An arginine projects from a helix of a STAS/SEC14 domain-containing protein from Desulfosarcina, amid hydrophobic side chains and close to a β-strand. This surface is the target site for a nanobody whose residues are swapped here, singly or in groups. All the structures and outcomes that follow are predictions from computation, and none has been checked by experiment.

Target sequence: MPIQRHTDQAKRLTILTATGEVLVDEIVEVVSAFKDDLPALNILWDFRKAYLTESFESEFTRGIAKLAKTSVGLRRDGKTAYVASSDLVFGMCRMFTTQLGLEGALHSTMVFREMDEALKWLCD

Starting nanobody: QVQLVETGGGLVQAGGSLRLSCAASGSTFSIIQMGWFRQAPGKEREFVATILSIGGSTYYADSVKGRFTISRDNGKNMVYLQMHSLKPEDTAIYYCAALPVSRDYAPNEFDYWGQGTQVTVSS

The predicted pose of the binder on its target:
């Protein structure tokens, strides 16, 4: 399913919404486009209606580490929140944020269960 | 509350092998991620390896790739670190860490830590 992108300029926030099955290639495509179509200062990935399959898990280790390394170079400040309802999606978001930290990311990241908590954290 | 207990540390010759174990007790139904860190005397604690409880995805520090393997017991809150080809620079206190599942959010770092187990690699 294509990931939908919306920017709320007043909140300086770009929201990326995934619905249904999420593929690693869809995430890579969205992040790769940031260099040509810059997101707002803050980013929210909304995975509340998303799910992952075994194919995502097998590709994650190969692709997301490289993507994390590339992403470190594209962001200097701002906040990125991930909102995930399922334990599997939550865990995969946590693994990615762990990889960002190991690659030296300077921007703040956090993984949430609830949208309201993510929005509060982004406005701080 | 989660309590973590590491076992399996000890003295080993360079080139040798050890297997560390970490048992999580308490509110064990809630652990989503576990990992191993280590701290040598006079150095900062450094990441070694991590594993998800669901799906089993793993990640390793470059310094241990190919030599160490993290694994877990299916359906249990146990994590293991199999260490091969040990070097004197692997000498450290090894800590198990866990992140519980939360309804609201989790920090970027692990919430619970064990007391550590000493691994000493002699040349």
């Amino acid at each position: 399913m294509p990931i939908q992108r919306h920017t709320d300029q007043a909140k300086r926030l770009t929201i990326l919404t995934a619905t249904g099955e999420v593929l690693v290639d869809e995430i890579v495509e969205v992040v790769s486009a940031f260099k040509d179509d810059l997101p707002a200062l803050n980013i929210l990935w909304d995975f509340r209606k998303a799910y992952l399959t075994e194919s995502f898990e097998s590709e994650f280790t190969r692709g997301i580490a490289k993507l994390a390394k590339t992403s470190v170079g594209l962001r200097r400040d701002g906040k990125t929140a991930y909102v995930a309802s399922s334990d599997l999606v939550f865990g995969m978001c946590r693994m990615f944020t762990t990889q960002l930290g190991l690659e030296g990311a300077l921007h703040s990241t956090m993984v949430f269960r609830e949208m309201d908590e993510a929005l509060k954290w982004l406005c701080d | 509350q989660v309590q973590l207990v590491e076992t399996g540390g000890g003295l080993v010759q360079a080139g040798g092998s050890l297997r560390l174990s970490c048992a999580a007790s308490g509110s064990t139904f809630s652990i989503i991620q576990m990992g191993w860190f280590r701290q040598a005397p006079g150095k900062e604690r450094e990441f070694v390896a991590t594993i998800l409880s669901i799906g089993g995805s793993t990640y390793y520090a470059d310094s241990v790739k190919g030599r160490f393997t993290i694994s877990r017991d299916n359906g249990k809150n146990m994590v293991y670190l199999q260490m091969h080809s040990l070097k004197p620079e692997d000498t450290a206190i090894y800590y198990c860490a866990a992140l519980p599942v939360s309804r609201d959010y989790a920090p970027n770092e692990f919430d619970y830590w064990g007391q550590g187990t000493q691994v000493t690699v002699s040349s």

Residues are numbered sequentially along each chain, without an antibody numbering scheme. The target's arginine is R94, and in the starting model it forms a hydrogen bond with binder Q33 and touches binder L99. The nanobody's CDR1 loop rests against target D87 and F90, CDR2 covers a helical stretch that includes target M92, M95 and Q99, and CDR3 reaches target R113.

The first mutant, P107G in CDR3, is expected to be a much stronger binder. The proline only grazes target R94 and M110, whereas the glycine makes a backbone hydrogen bond to R94. Removing the proline ring probably lets the loop settle around the arginine. The whole pose shifts: binder Q33 trades target R94 for Q99, binder I32 leaves target F90 and gains M95, and framework F37 meets target L102. The swap is carried forward.

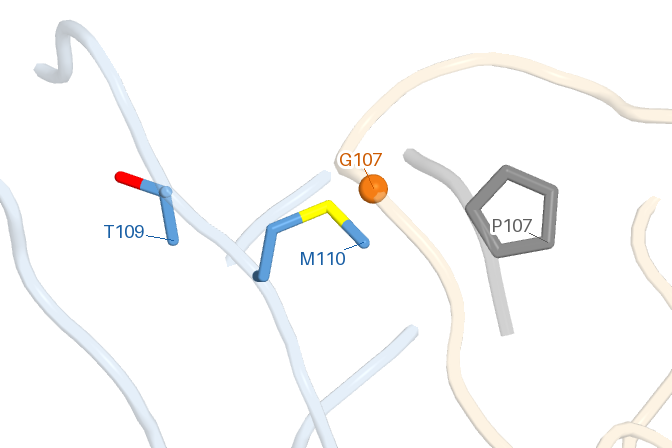
The P107G swap beside target T109 and M110, with the old side chain in gray, the new one in orange and target residues in blue. Each close-up shows one of several predicted models, with close polar atoms joined by dashes; some don't hold up in repeat predictions, and the text doesn't count them.

Computed binding goes up again with P100G, at the other proline of CDR3. Both residues hydrogen-bond to target R94 through the backbone, so the new contacts lie elsewhere, between binder V101 and target F90 and between binder L52 and target Q99. A more flexible backbone may allow these side chains to seat better. The best design so far now has both glycines.

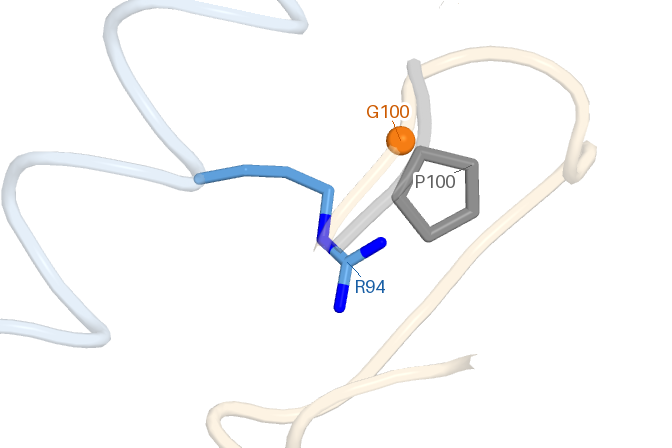
Binder position 100 in the P100G swap, with target R94.

The triple mutant G100E/D104Q/F110T is expected to be a far weaker binder and is set aside. Before the swaps, binder G100 bonds to target R94, binder D104 pairs with the backbone of target R113, and binder F110 lies against target T98. Afterward the nanobody cannot be placed reliably on the target, and this mutant alone cannot show which swap is responsible.

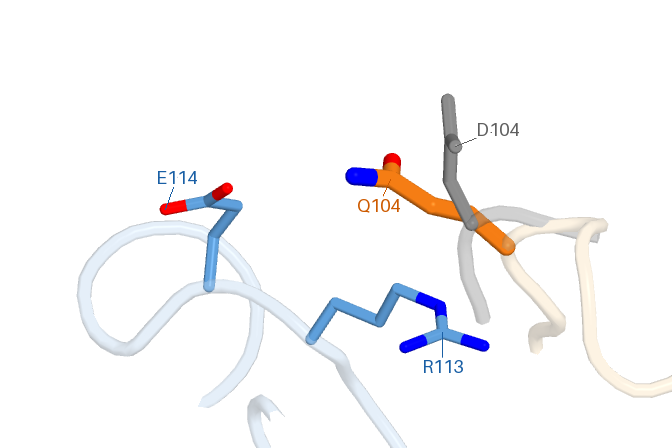
The D104Q swap near target R113 and E114.

With D104N alone, computed binding stays about level, and the aspartate is retained. Asparagine makes the same hydrogen bond to target R113, from main chain to main chain. An aspartate near an arginine might suggest an important charge pair, but here the negative charge appears dispensable.

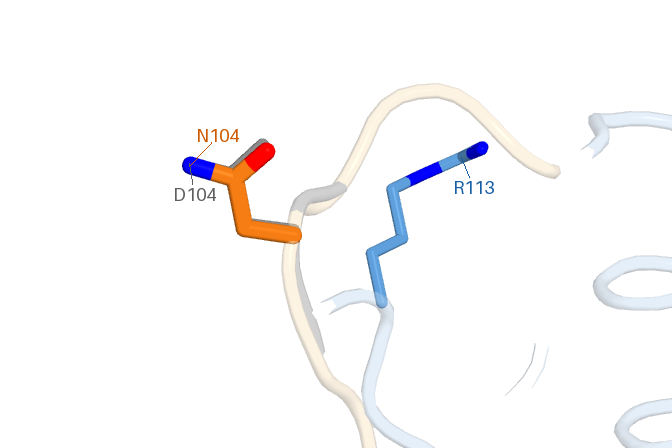
The D104N swap alongside target R113.

The same chemical change farther along CDR3, D111N, sends computed binding sharply down. Binder D111 forms a salt bridge with target R94, and its neutral replacement leaves no dependable model of the complex. Since asparagine is nearly the size of aspartate, the lost charge is the likely cause. The aspartate stays.

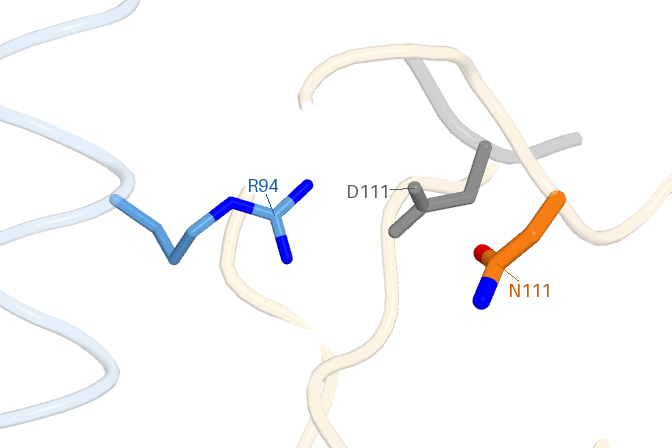
The D111N swap, shown with target R94.

I32V/Y59F/R103S, with a swap in each CDR, leaves computed binding essentially unchanged. The shorter binder V32 keeps target M95 but loses G91. Binder F59, lacking a hydroxyl, gives up the hydrogen bond to target T61 while adding contact with F60 and I64, and binder S103 preserves the backbone bond to target R113. Binder L52 and I54 also lose some packing. Gains and losses may cancel, and none of these swaps is adopted.

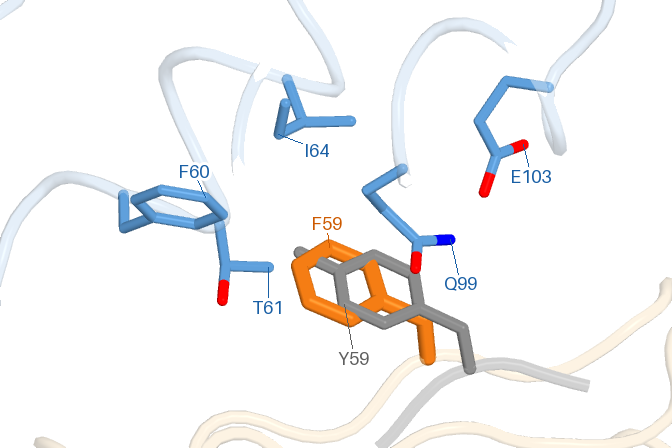
The Y59F swap among target F60, T61, I64, Q99 and E103.

A much weaker binder is expected from T50L in CDR2. The threonine only brushes target Q99 and L102, while leucine presses directly against Q99. At the same time, target Q99 loses its hydrogen bond to binder Q33 and its contact with binder L52, and binder I54 parts from target F60. A new hydrogen bond from binder Y59 to target E103 does not compensate. The larger side chain seems to displace useful neighbors, so T50 remains.

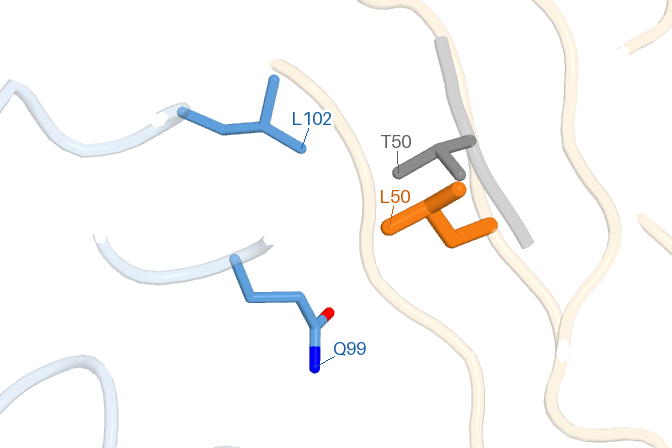
The T50L swap next to target Q99 and L102.

For L99P, near the start of CDR3, computed binding goes down steeply. The leucine lies across target R94 and M95, but proline reaches only the arginine. The losses spread to the other loops, where binder I32, L52 and I54 separate from target G91, Q99 and F60, respectively. Proline's shorter reach and constrained backbone could both contribute, and the leucine is kept.

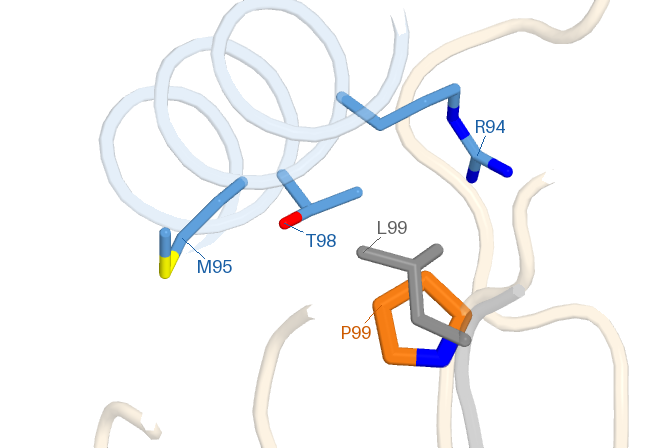
The L99P swap with target R94, M95 and T98.

The mutant S57K/R103M/D104N is expected to be a stronger binder. In CDR2, the serine's hydrogen bond to target T61 gives way to a lysine that bonds to the backbone of target E57 and lies along target F60. In CDR3, methionine retains the backbone bond to target R113 and adds contact with target F90, while binder N104 bonds as the aspartate did. Long, flexible side chains plausibly suit these aromatic rings, though the gain cannot be assigned to one swap. All three enter the best design so far.

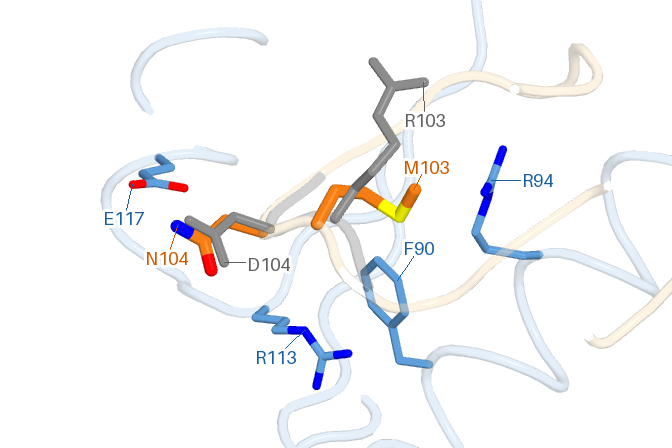
The D104N and R103M swaps amid target F90, R94, R113 and E117.

On this new background, G100D brings computed binding down by a wide margin and is discarded. Aspartate keeps the backbone hydrogen bond to target R94 without forming a salt bridge, and binder K57 even gains some contact with target E57. The contacts do not explain the loss. Since glycine also outperforms proline here, the position may need a backbone shape or a close fit that a side chain hinders.

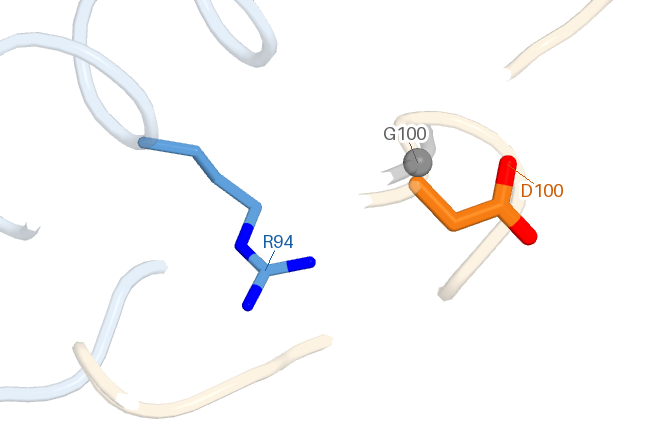
The G100D swap beside target R94.

I32Y/T50S/Y59P is expected to be a much weaker binder as well. Binder Y32 adds target L88 to the isoleucine's contacts, and binder S50 stays at the fringe of target Q99. Binder P59 still touches Q99 but loses the tyrosine's hold on target F60 and T61, hydrogen bond included. Nearby, binder K57 lets go of target E57 and F60. Disruption of CDR2 by proline is a reasonable suspicion, although the swaps are not separated. None is kept.

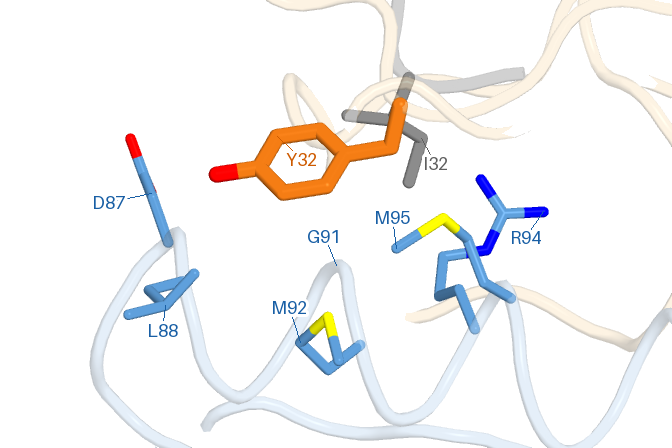
The I32Y swap facing target D87, L88, G91, M92, R94 and M95.

Computed binding goes far down with Q33R/Y105S/G107P, and no trustworthy pose emerges. In the best design so far, binder Q33 hydrogen-bonds to target Q99, binder Y105 rests on target M110 and F112, and binder G107 bonds to target R94. Restoring the proline reverses an earlier favorable swap and probably does harm, but the other two may contribute. The mutant is dropped.

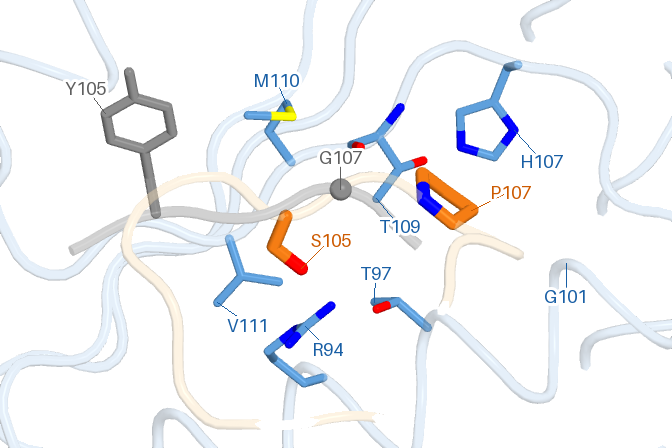
The Y105S and G107P swaps, overlaid on the earlier design's pose, with target residues including R94, T97, M110 and V111.

Made on its own, F110T yields what is expected to be a far weaker binder. The binder's phenylalanine covers target T98, and with threonine in its place the binding geometry becomes uncertain. A small polar side chain presumably cannot replace the ring, either against the helix or as a support for CDR3. This swap could be enough to account for the earlier result with G100E/D104Q/F110T, and the phenylalanine stays.

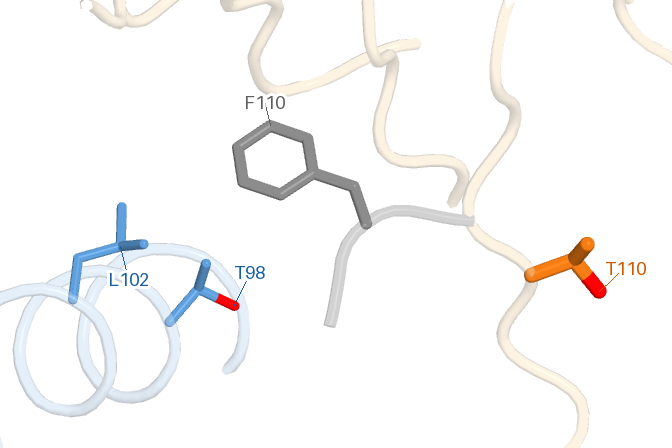
The F110T swap, superimposed on the earlier design's pose, near target T98 and L102.

The reversion N104D makes little difference to computed binding, so asparagine remains. The main-chain bond to target R113 is again present with either residue. This suggests that the gain from S57K/R103M/D104N comes from the lysine, the methionine or both.

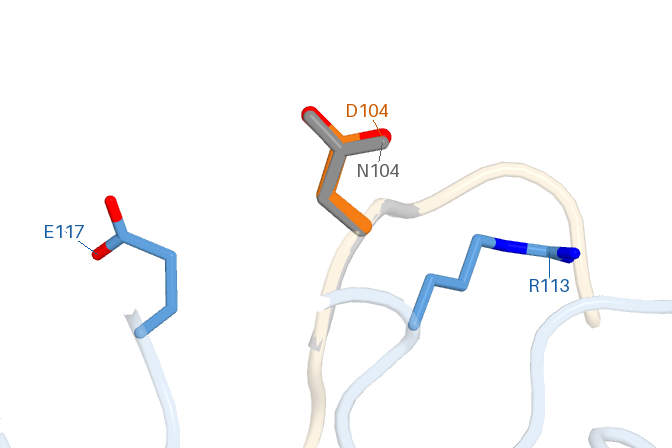
The N104D swap with target R113 and E117.

Y105V is expected to bind about as well as the best design so far. Tyrosine spans target M110 and F112 on the strand, whereas valine touches only F112. A modest hydrophobic side chain therefore seems sufficient, but with no clear gain the swap is not taken up.

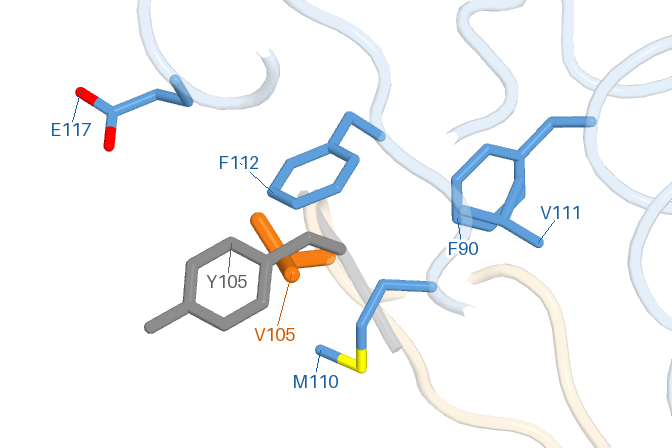
The Y105V swap among target F90, M110, V111, F112 and E117.

At the adjacent position, A106W drives computed binding down heavily. Alanine nestles against target R94 and pairs its backbone with that of target V111. Tryptophan does neither, contacting target M110 and W121 instead. Binder M103 and N104 also lose their backbone bonds to target R113, and the methionine leaves target F90. The bulky indole appears to pry the loop off the strand, and alanine is retained.

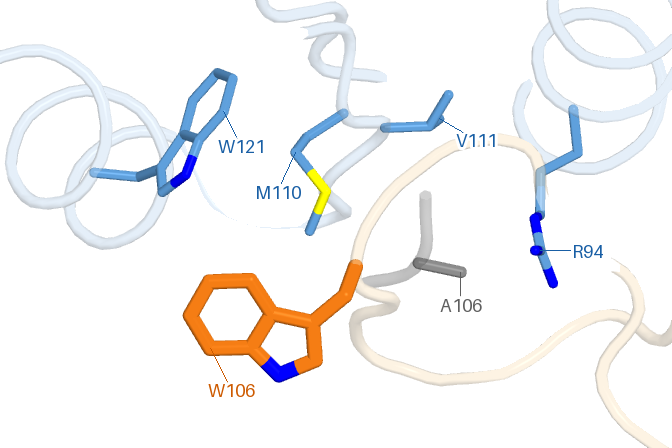
The A106W swap beside target R94, M110, V111 and W121.

The best design overall is S57K/P100G/R103M/D104N/P107G. Its interface is modelled with confidence, and it is expected to be a much stronger binder than the starting nanobody.

Final sequence: QVQLVETGGGLVQAGGSLRLSCAASGSTFSIIQMGWFRQAPGKEREFVATILSIGGKTYYADSVKGRFTISRDNGKNMVYLQMHSLKPEDTAIYYCAALGVSMNYAGNEFDYWGQGTQVTVSS

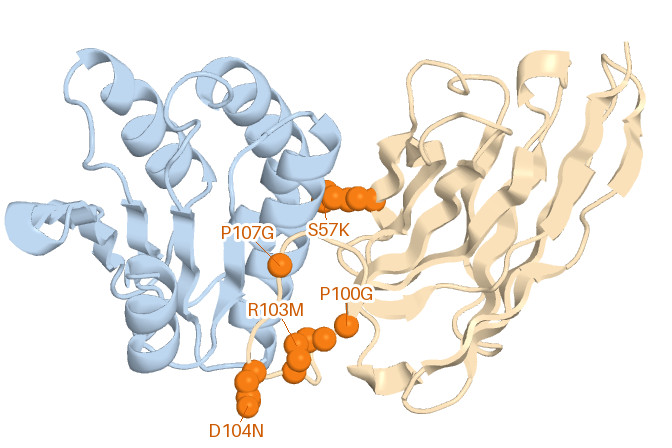
The whole final complex, with the target in pale blue, the binder in pale orange and side chains that differ from the start as orange spheres.

Above all, the predictions favor a CDR3 that closes around target R94. The binder supplies a negative charge at D111, backbone hydrogen bonds from G100, G107 and E109, and nonpolar contact from L99 and a small A106, while its aromatic F110 covers target T98. The same loop follows the target from V111 to R113 through backbone bonds. Side chains matter less along part of this stretch, where binder position 104 accepts aspartate or asparagine and position 105 accepts tyrosine or valine.

On the target's helices, the favored arrangement has hydrophobic binder I32, L52 and I54 around target M95, binder Q33 bonded to target Q99, and framework F37 and F47 against target L102. An aromatic residue at binder position 59 suits target F60 and T61, and the long side chains of binder K57 and M103, favored as a pair, reach target F60 and F90. The predictions argue against proline at binder positions 99, 100 and 107, aspartate at 100, extra bulk at 50 or 106, and loss of the ring at 110 or the charge at 111.